An antibody Fv modelled against a Duganella RelE/StbE toxin

The surface covered by the binder ran along one face of a helix, through the loop that follows it and onto the neighbouring sheet, mixing exposed hydrophobic side chains with polar groups. It belonged to a type II toxin-antitoxin system mRNA interferase toxin of the RelE/StbE family, from Duganella. Nothing was measured: all structures and effects on binding were predicted by a model.

Target sequence: MNARWTRRAAQDRKSLFDYIEQRSVEGAISTDEEIRKMATLIADFPHLGHQGRVSGTFEFDITKQIVLVYRLRPRLQVVEFLRVIHTRRDFP

Starting Fv: VH: QVQLVQSGGGVVQPRRSLRLSCAASGFTISDYAMHWVRQAPGKGLEWVAVILATGGVTYYADSVKGRFTVSRDNSKNTLYLQMNSLRAEDTSVYYCARDVKPSSDEPNSPFVLDTWGQGTLVTVSS VL: QPVLTQPPSASGSPGQRVTISCSGSSSNIGRYAVNWYQQLPGTAPKLLIYSNNKRPSGVPDRFSGSKSGTSASLAISGLQSEDEAVYYCAAAEITDSTLNVFGGGTKLTVL

Here is the predicted structure of the unmutated complex.
Amino acid sequence: MNARWTRRAAQDRKSLFDYIEQRSVEGAISTDEEIRKMATLIADFPHLGHQGRVSGTFEFDITKQIVLVYRLRPRLQVVEFLRVIHTRRDFP
Amino acid sequence: QVQLVQSGGGVVQPRRSLRLSCAASGFTISDYAMHWVRQAPGKGLEWVAVILATGGVTYYADSVKGRFTVSRDNSKNTLYLQMNSLRAEDTSVYYCARDVKPSSDEPNSPFVLDTWGQGTLVTVSS
Amino acid sequence: QPVLTQPPSASGSPGQRVTISCSGSSSNIGRYAVNWYQQLPGTAPKLLIYSNNKRPSGVPDRFSGSKSGTSASLAISGLQSEDEAVYYCAAAEITDSTLNVFGGGTKLTVL
């Protein structure tokens, strides 16, 4: 399948990058690269995530603080990323 | 008749390089994730690397990161493993394997290696 | 040490039933399906069981798999001399250092 990012998910991803960058540029780049890599892996293996809190969605934990939320569009051959959810608790 | 035929192994000195080949027939290699798995003499199986169908993205075990590169040539329907900076502990039989994508009926079933090549011995010794 | 734990050996007489255990954790077997591979002497591994308990075409129904919690089991009923092989369990484990983990293998001897 192909990865597709909703407008809200793209905004979430940018917000997370900006938040981490204020503390560590290297940490922001590394985290965003991990998000991209996991999204690509999920596109080939859509069931790597667990069933999400919202019916019809899946969730994959990048870290304990960062969760990808996505849904499958099988007829379009697309995995659609809906949200990148984070807490503002700690950076290691 | 799905088949993977391997070549390119041999005896090599440490810090040298080898390239392994895995020629596919009976299916289009770019439609599947393709793996390398190795087995040291008398030991178990160790996952080494994968190249994904989507975008050709690659992932590696820590033991080989920075030294090994997976690639494929879709015009030749062939998978490759470039092994650089070889070490004695890289001595193994190397297998290529095809990953069957999970169906909607089989959630949480990633990395099913349904077709294996015959194996290629790489011996790293001084 | 292998991430998934298997007994190093098992044995049985022809016609008997043998089970091979595979122990993992919540990050592998607890979350992802278990696959089993058979490696006959001098050959490449062969997919034996996928998705915990499903057999590919050509695998006899005397081979069966199951999973409970973070553990899995391969059962071989009606044991035959050609079943003498090494058996590996495998599951996904998604980390920085790996995507797929194997058990250490169980050498089955037919007495």

Residues were numbered sequentially along each chain, with no antibody numbering scheme; heavy-chain and light-chain residues belong to the binder. At the start, heavy-chain CDR-H2 lay along the target helix from Lys37 to Asp44, CDR-H3 gathered around target Phe45, and the light-chain loops met target Leu48. Each variant was built on, and compared with, the parent sequence, meaning the best design up to that point.

With heavy-chain p.Pro107His/p.Pro110Asn/p.Phe111Val and light-chain p.Tyr32Trp present, the hold on the target was predicted to loosen greatly. In the parent, CDR-H3 Pro107 had rested against target His47, Pro110 against Phe45 and Leu48, and Phe111 against Phe45. Light-chain Tyr32 had touched target Leu48 and hydrogen-bonded to its backbone. The variant could not be placed reliably, so its contacts were unknown. Losing rigid prolines, an aromatic ring and a hydroxyl together probably undermined the fit around the target loop.

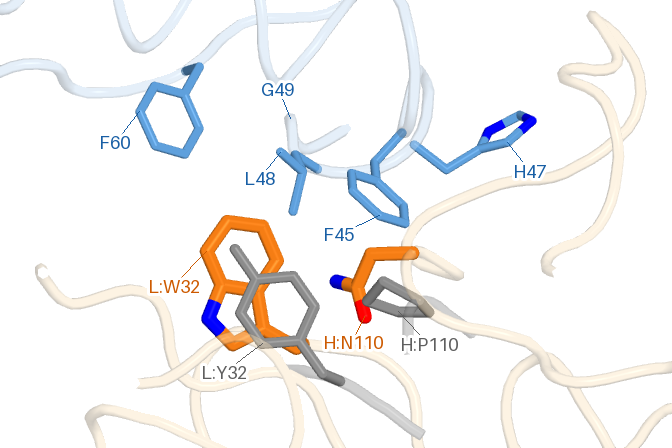
Light-chain p.Tyr32Trp and heavy-chain p.Pro110Asn near target Phe45, His47 and Leu48, with old side chains in gray, new ones in orange and target residues in blue. Here and below, any dashes link polar atoms that lie close in one sampled model; the text goes by what most predictions agree on, which may be fewer bonds.

For heavy-chain p.Tyr59Glu/p.Ser104Glu, predicted affinity declined from the parent sequence. Tyr59 in CDR-H2 had lain against target Lys37 and Leu41 and hydrogen-bonded to the Lys37 backbone, while Ser104 in CDR-H3 had made no lasting contact. No dependable binding geometry emerged. Glutamate might seem a natural partner for lysine, but it lacks the ring and hydroxyl that tyrosine had used, which may explain the decline.

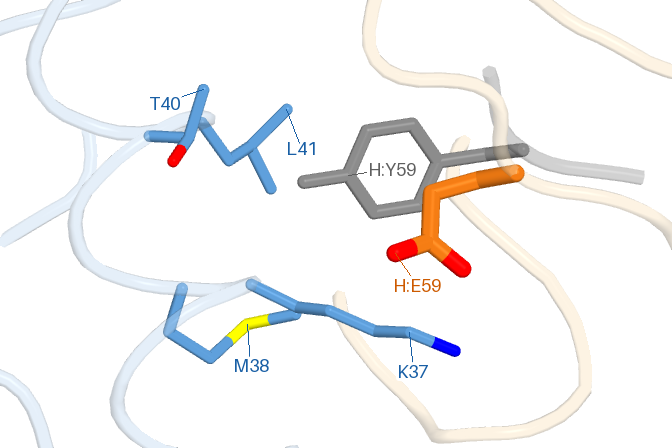
Heavy-chain p.Tyr59Glu beside target Lys37, Met38, Thr40 and Leu41.

Heavy-chain p.Pro102Leu/p.Phe111Lys made for a much worse binder in the model. Both original CDR-H3 residues had pressed against target Phe45, and the variant's position on the target was uncertain. A charged lysine is a poor replacement in a hydrophobic cluster, and leucine does not restrain a loop as proline does; either could have been responsible.

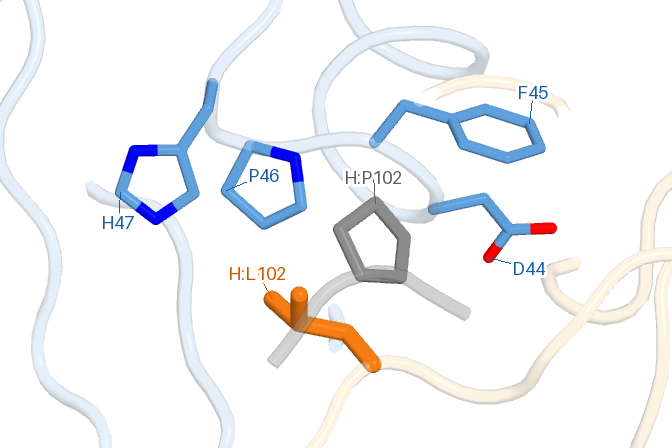
Heavy-chain p.Pro102Leu, laid onto the earlier design's pose, near target Asp44, Phe45, Pro46 and His47.

Once the binder acquired heavy-chain p.Ala33Met/p.Thr54Ser/p.Asp99Ala and light-chain p.Arg31Ser, the complex was expected to be far less stable. Heavy-chain Ala33 had grazed target Phe45, Asp99 had leaned on it, and Thr54 had bonded to target Asp44 through backbone and side chain. Light-chain Arg31 had hydrogen-bonded to the target Leu48 backbone. The model found no trustworthy arrangement. Methionine may have crowded Phe45, and serine may have been too short to replace arginine, but these effects could not be separated.

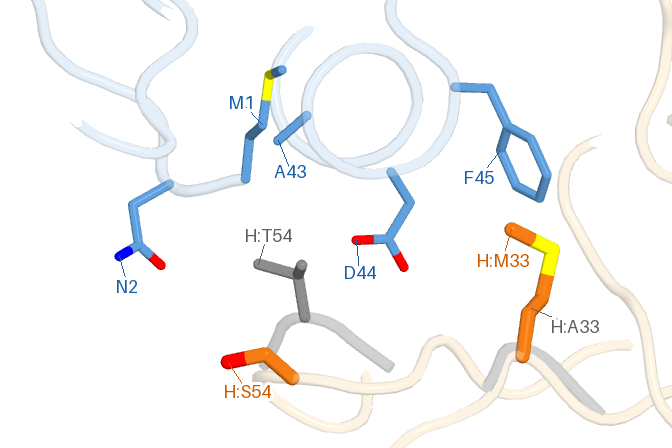
Heavy-chain p.Thr54Ser/p.Ala33Met, laid onto the earlier design's pose, near target Ala43, Asp44 and Phe45.

With heavy-chain p.Leu52Arg/p.Asp99His, predicted binding worsened. Leu52 in CDR-H2 had sat against target Thr40, Leu41 and Asp44, and Asp99 against target Phe45. The new complex was too uncertain to read. Arginine could in principle pair with Asp44, but a long, charged side chain probably suited this partly hydrophobic helix face less well than leucine, and histidine added bulk near Phe45.

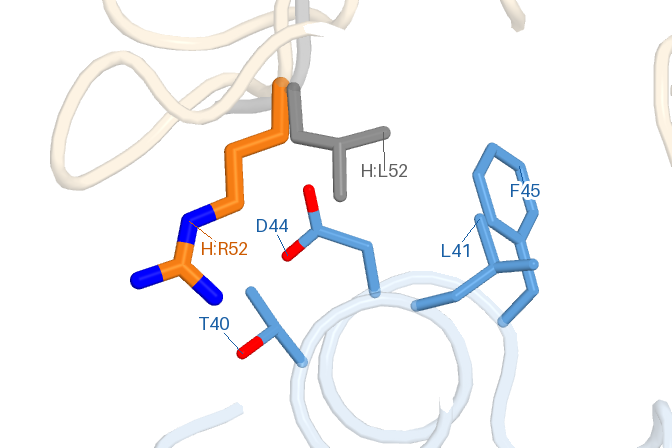
Heavy-chain p.Leu52Arg, laid onto the earlier design's pose, beside target Thr40, Leu41, Asp44 and Phe45.

Compared with the parent sequence, the binder carrying heavy-chain p.Pro107Arg/p.Phe111Ile showed a loss of computed affinity. These mutations replaced the proline against target His47 and the phenylalanine against target Phe45, and again left no reliable placement. Isoleucine kept position 111 hydrophobic, so aromatic shape may have mattered there, or the cost may have come from freeing the loop at position 107. The starting design remained the parent.

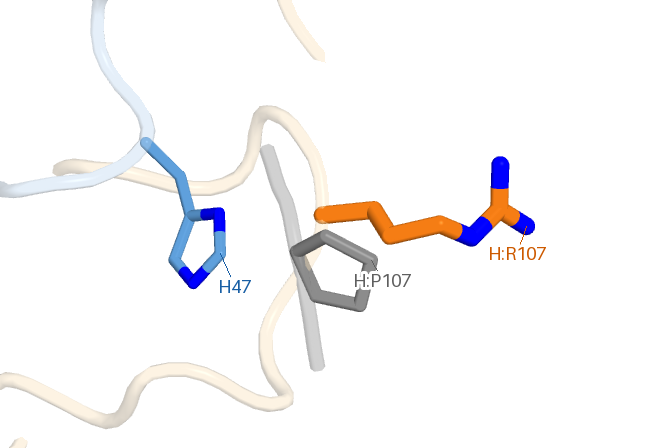
Heavy-chain p.Pro107Arg beside target His47.

With heavy-chain p.Ser104Ile/p.Asp105Thr present, the hold on the target was predicted to tighten greatly. Neither original CDR-H3 residue had engaged the target steadily. Ile104 now nestled among target Met1, Leu72, Pro74, Gln77 and Val78, and its backbone hydrogen-bonded to target His47, while Thr105 only brushed His47 and Pro74. Heavy-chain Thr54 also gained contact with target Ala43, and light-chain Ile94 with target Met38. Burying a branched hydrocarbon in a mostly hydrophobic patch was the likeliest explanation, although removing the aspartate's charge may have contributed. This variant became the parent sequence.

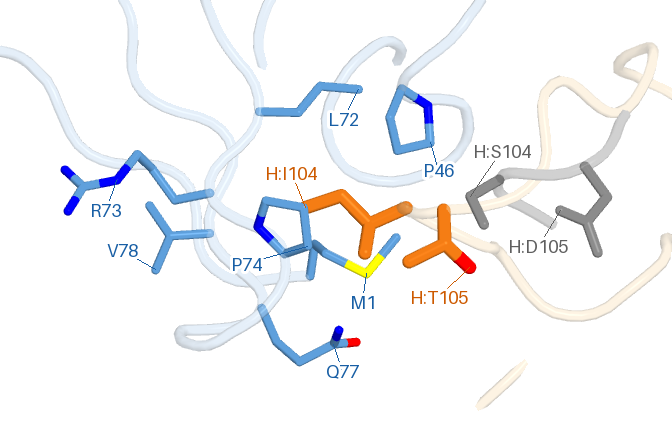
Heavy-chain p.Ser104Ile/p.Asp105Thr, with the old binder laid onto the new pose, near target Met1, Leu72, Pro74, Gln77 and Val78.

For heavy-chain p.Thr54Ser/p.Ile104Arg, predicted affinity fell steeply below the new parent. Arg104 kept none of isoleucine's contacts, consistent with a charge being unwelcome in that patch. Ser54 retained a side-chain hydrogen bond to target Asp44, but lost the backbone bond and threonine's contact with target Thr40 and Ala43. Both heavy-chain loops were therefore affected.

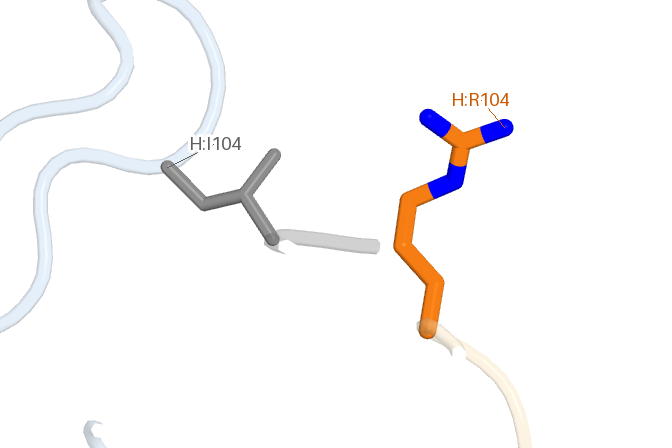
Heavy-chain p.Ile104Arg, with the old binder laid onto the new pose and no target residue near enough to draw.

Heavy-chain p.Gly55Ala/p.Thr105Val made for a much poorer binder in the model. Position 55 made no steady contact before or after, and Val105 still skimmed target His47, but the binder shifted as a whole. Heavy-chain Leu52 left target Thr40 and Leu41 for Phe45, and Ala53 lost its backbone bond to target Asp44. Heavy-chain Tyr59 gained a bond to Asp44 and contact with Phe45, apparently without compensating. Glycine permits backbone turns that alanine resists, so CDR-H2 may have been strained, though the mutation was not tried alone.

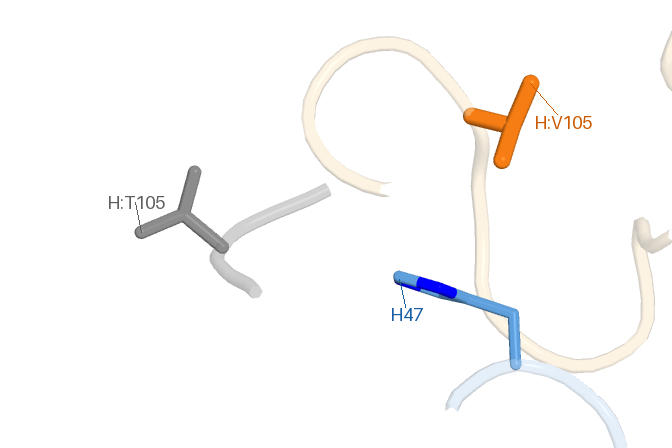
Heavy-chain p.Thr105Val, with the old binder laid onto the new pose, near target His47.

When the binder acquired heavy-chain p.Thr54Ser and light-chain p.Tyr32Ile, the complex was expected to be much less stable. Light-chain Ile32 still touched target Leu48 but, lacking a hydroxyl, could not bond to its backbone. Heavy-chain Ser54 left target Asp44 and lay at the fringe of target Met1 and Gln77. The binder slid much as in the preceding variant, with heavy-chain Leu52 and Ala53 losing their helix contacts while Tyr59 moved onto Asp44. The lost hydrogen bonds may have been what kept it aligned.

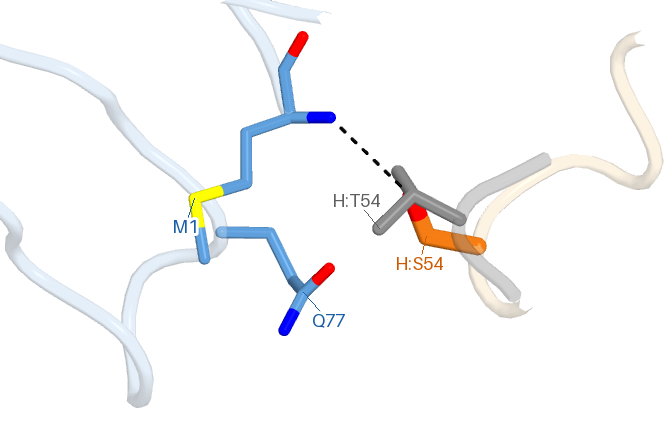
Heavy-chain p.Thr54Ser, with the old binder laid onto the new pose, near target Met1 and Gln77.

With heavy-chain p.Thr54Ser/p.Ile104Pro, predicted binding worsened. This time Ser54 kept its backbone and side-chain bonds to target Asp44, though it no longer lay against target Thr40 and Ala43. Pro104 lost the hydrophobic patch and the bond to target His47. Being nonpolar was apparently insufficient at position 104: proline has less reach than isoleucine, constrains the backbone and has no amide hydrogen to donate.

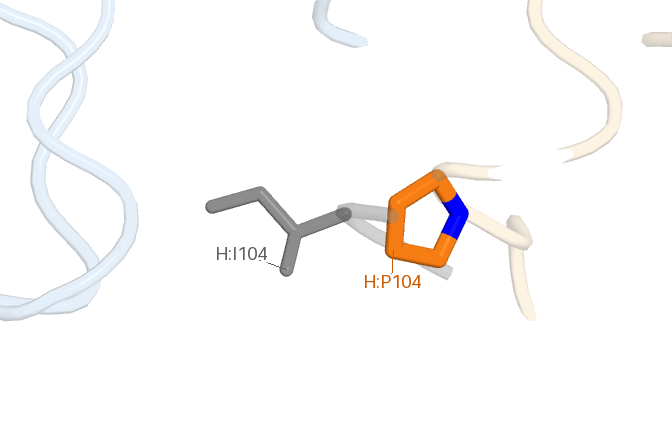
Heavy-chain p.Ile104Pro, with the old binder laid onto the new pose and no target residue near enough to draw.

Relative to the parent sequence, the binder carrying heavy-chain p.Ala53Val/p.Asp99Asn/p.Val100Asp/p.Glu106Tyr showed a gain in computed affinity. Val53 kept the backbone bond to target Asp44, Asn99 stayed against target Phe45, Asp100 remained uninvolved, and Tyr106 glanced off target His47 as glutamate had. Heavy-chain Thr54 lost its contact with target Ala43. The contacts did not explain the gain. A neutral amide may suit Phe45 better than a carboxylate, but no single mutation could be credited. All four were carried into the new parent sequence.

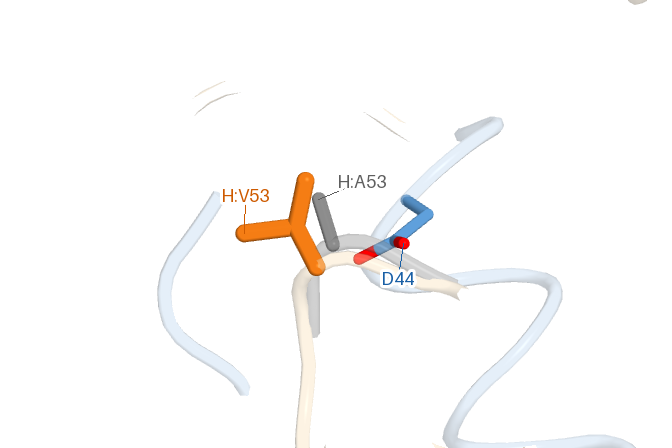
Heavy-chain p.Ala53Val beside target Asp44.

With heavy-chain p.Val57His and light-chain p.Ile94Leu present, the hold on the target was predicted to stay about the same. Heavy-chain His57 kept valine's contact with target Thr40 but not with Lys37. Light-chain Leu94, in CDR-L3, covered target Leu48 and Phe60 as isoleucine had, a conservative hydrophobic exchange. Nearby, heavy-chain Leu52 gained contact with target Asp44, and Thr54 traded contact with Thr40 for a bond to the target Met1 backbone. These changes seemed to balance, and the parent sequence was kept.

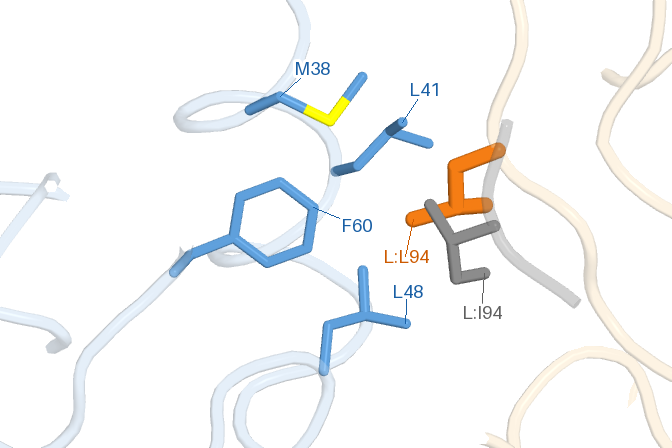
Light-chain p.Ile94Leu beside target Met38, Leu41, Leu48 and Phe60.

For heavy-chain p.Pro102Ser/p.Ser103Leu/p.Tyr106Gly and light-chain p.Arg31Trp, predicted affinity dropped far below the parent. Heavy-chain Ser102 lost proline's contact with target Phe45, Leu103 lost serine's faint touch on target Met1 and His47, and Gly106 stayed marginal to His47. Light-chain Trp31 leaned on target His50 in place of bonding to the Leu48 backbone. Although unmutated, heavy-chain Ile104 lost target Met1, Pro46 and its bond to His47, whose backbone now paired with that of heavy-chain Asn108. Removing a proline and adding a glycine had probably let CDR-H3 rearrange.

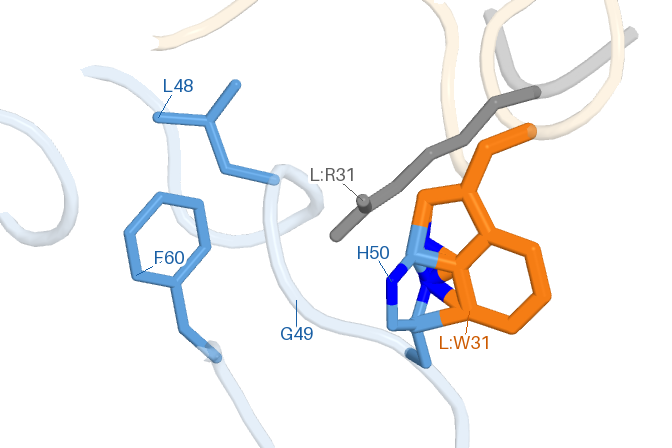
Light-chain p.Arg31Trp near target Leu48, Gly49, His50 and Phe60.

Heavy-chain p.Pro102Ser/p.Tyr106Asp made for a far weaker binder in the model. Ser102 again failed to reach target Phe45, while Asp106, like the tyrosine before it, only grazed target His47. The visible loss pointed to the proline, although the returning negative charge at position 106 could also have cost something.

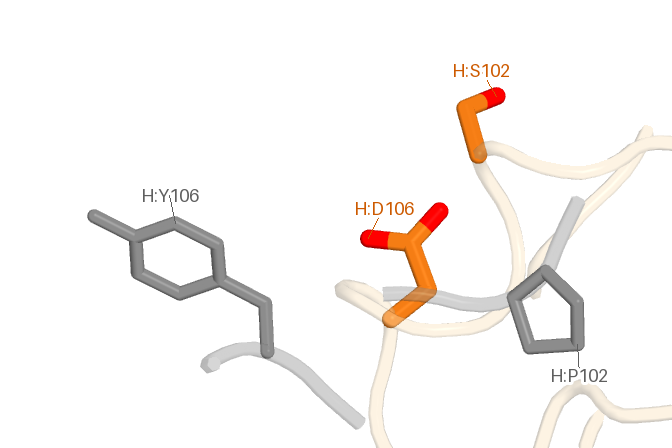
Heavy-chain p.Pro102Ser/p.Tyr106Asp, with the old binder laid onto the new pose and no target residue near enough to draw.

The best design overall carried heavy-chain p.Ala53Val/p.Asp99Asn/p.Val100Asp/p.Ser104Ile/p.Asp105Thr/p.Glu106Tyr with an unchanged light chain. It was predicted to bind far better than the start, with a confidently modelled interface.

Final Fv: VH: QVQLVQSGGGVVQPRRSLRLSCAASGFTISDYAMHWVRQAPGKGLEWVAVILVTGGVTYYADSVKGRFTVSRDNSKNTLYLQMNSLRAEDTSVYYCARNDKPSITYPNSPFVLDTWGQGTLVTVSS VL: QPVLTQPPSASGSPGQRVTISCSGSSSNIGRYAVNWYQQLPGTAPKLLIYSNNKRPSGVPDRFSGSKSGTSASLAISGLQSEDEAVYYCAAAEITDSTLNVFGGGTKLTVL

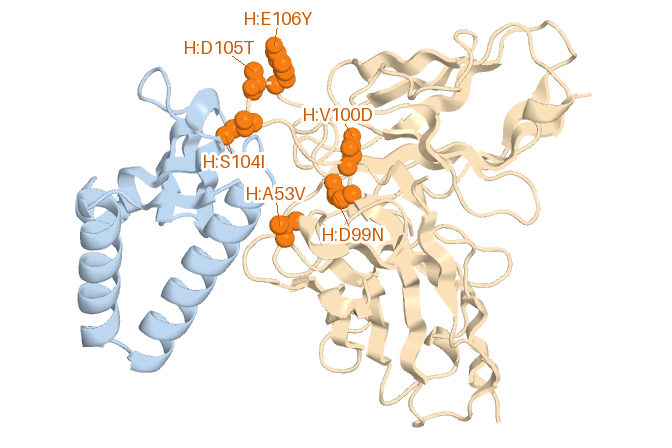
The whole final complex, with the target in pale blue, the binder in pale orange and side chains differing from the start as orange spheres.

The predictions favored a branched hydrophobic side chain at heavy-chain position 104, reaching the target patch around Met1, Leu72 and Pro74 while its backbone bonded to His47. Around target Phe45, His47 and Leu48, they favored keeping heavy-chain Pro102, Pro107, Pro110 and Phe111, with asparagine accommodated at 99. Along the target helix, they favored hydrophobic heavy-chain Leu52, aromatic Tyr59, and hydrogen bonds to Asp44 from Thr54 and the position 53 backbone. Target Leu48 was best served by light-chain Arg31 and Tyr32 bonding to its backbone, with isoleucine or leucine at light-chain 94 covering its side chain.

Since mutations always came in groups, these preferences remained inferences. The predictions argued against charges at heavy-chain 52, 59, 104 and 111, proline at 104, and removal of the contacting CDR-H3 prolines. Even heavy-chain p.Thr54Ser and p.Gly55Ala, small as they were, appeared only in variants predicted to bind less well.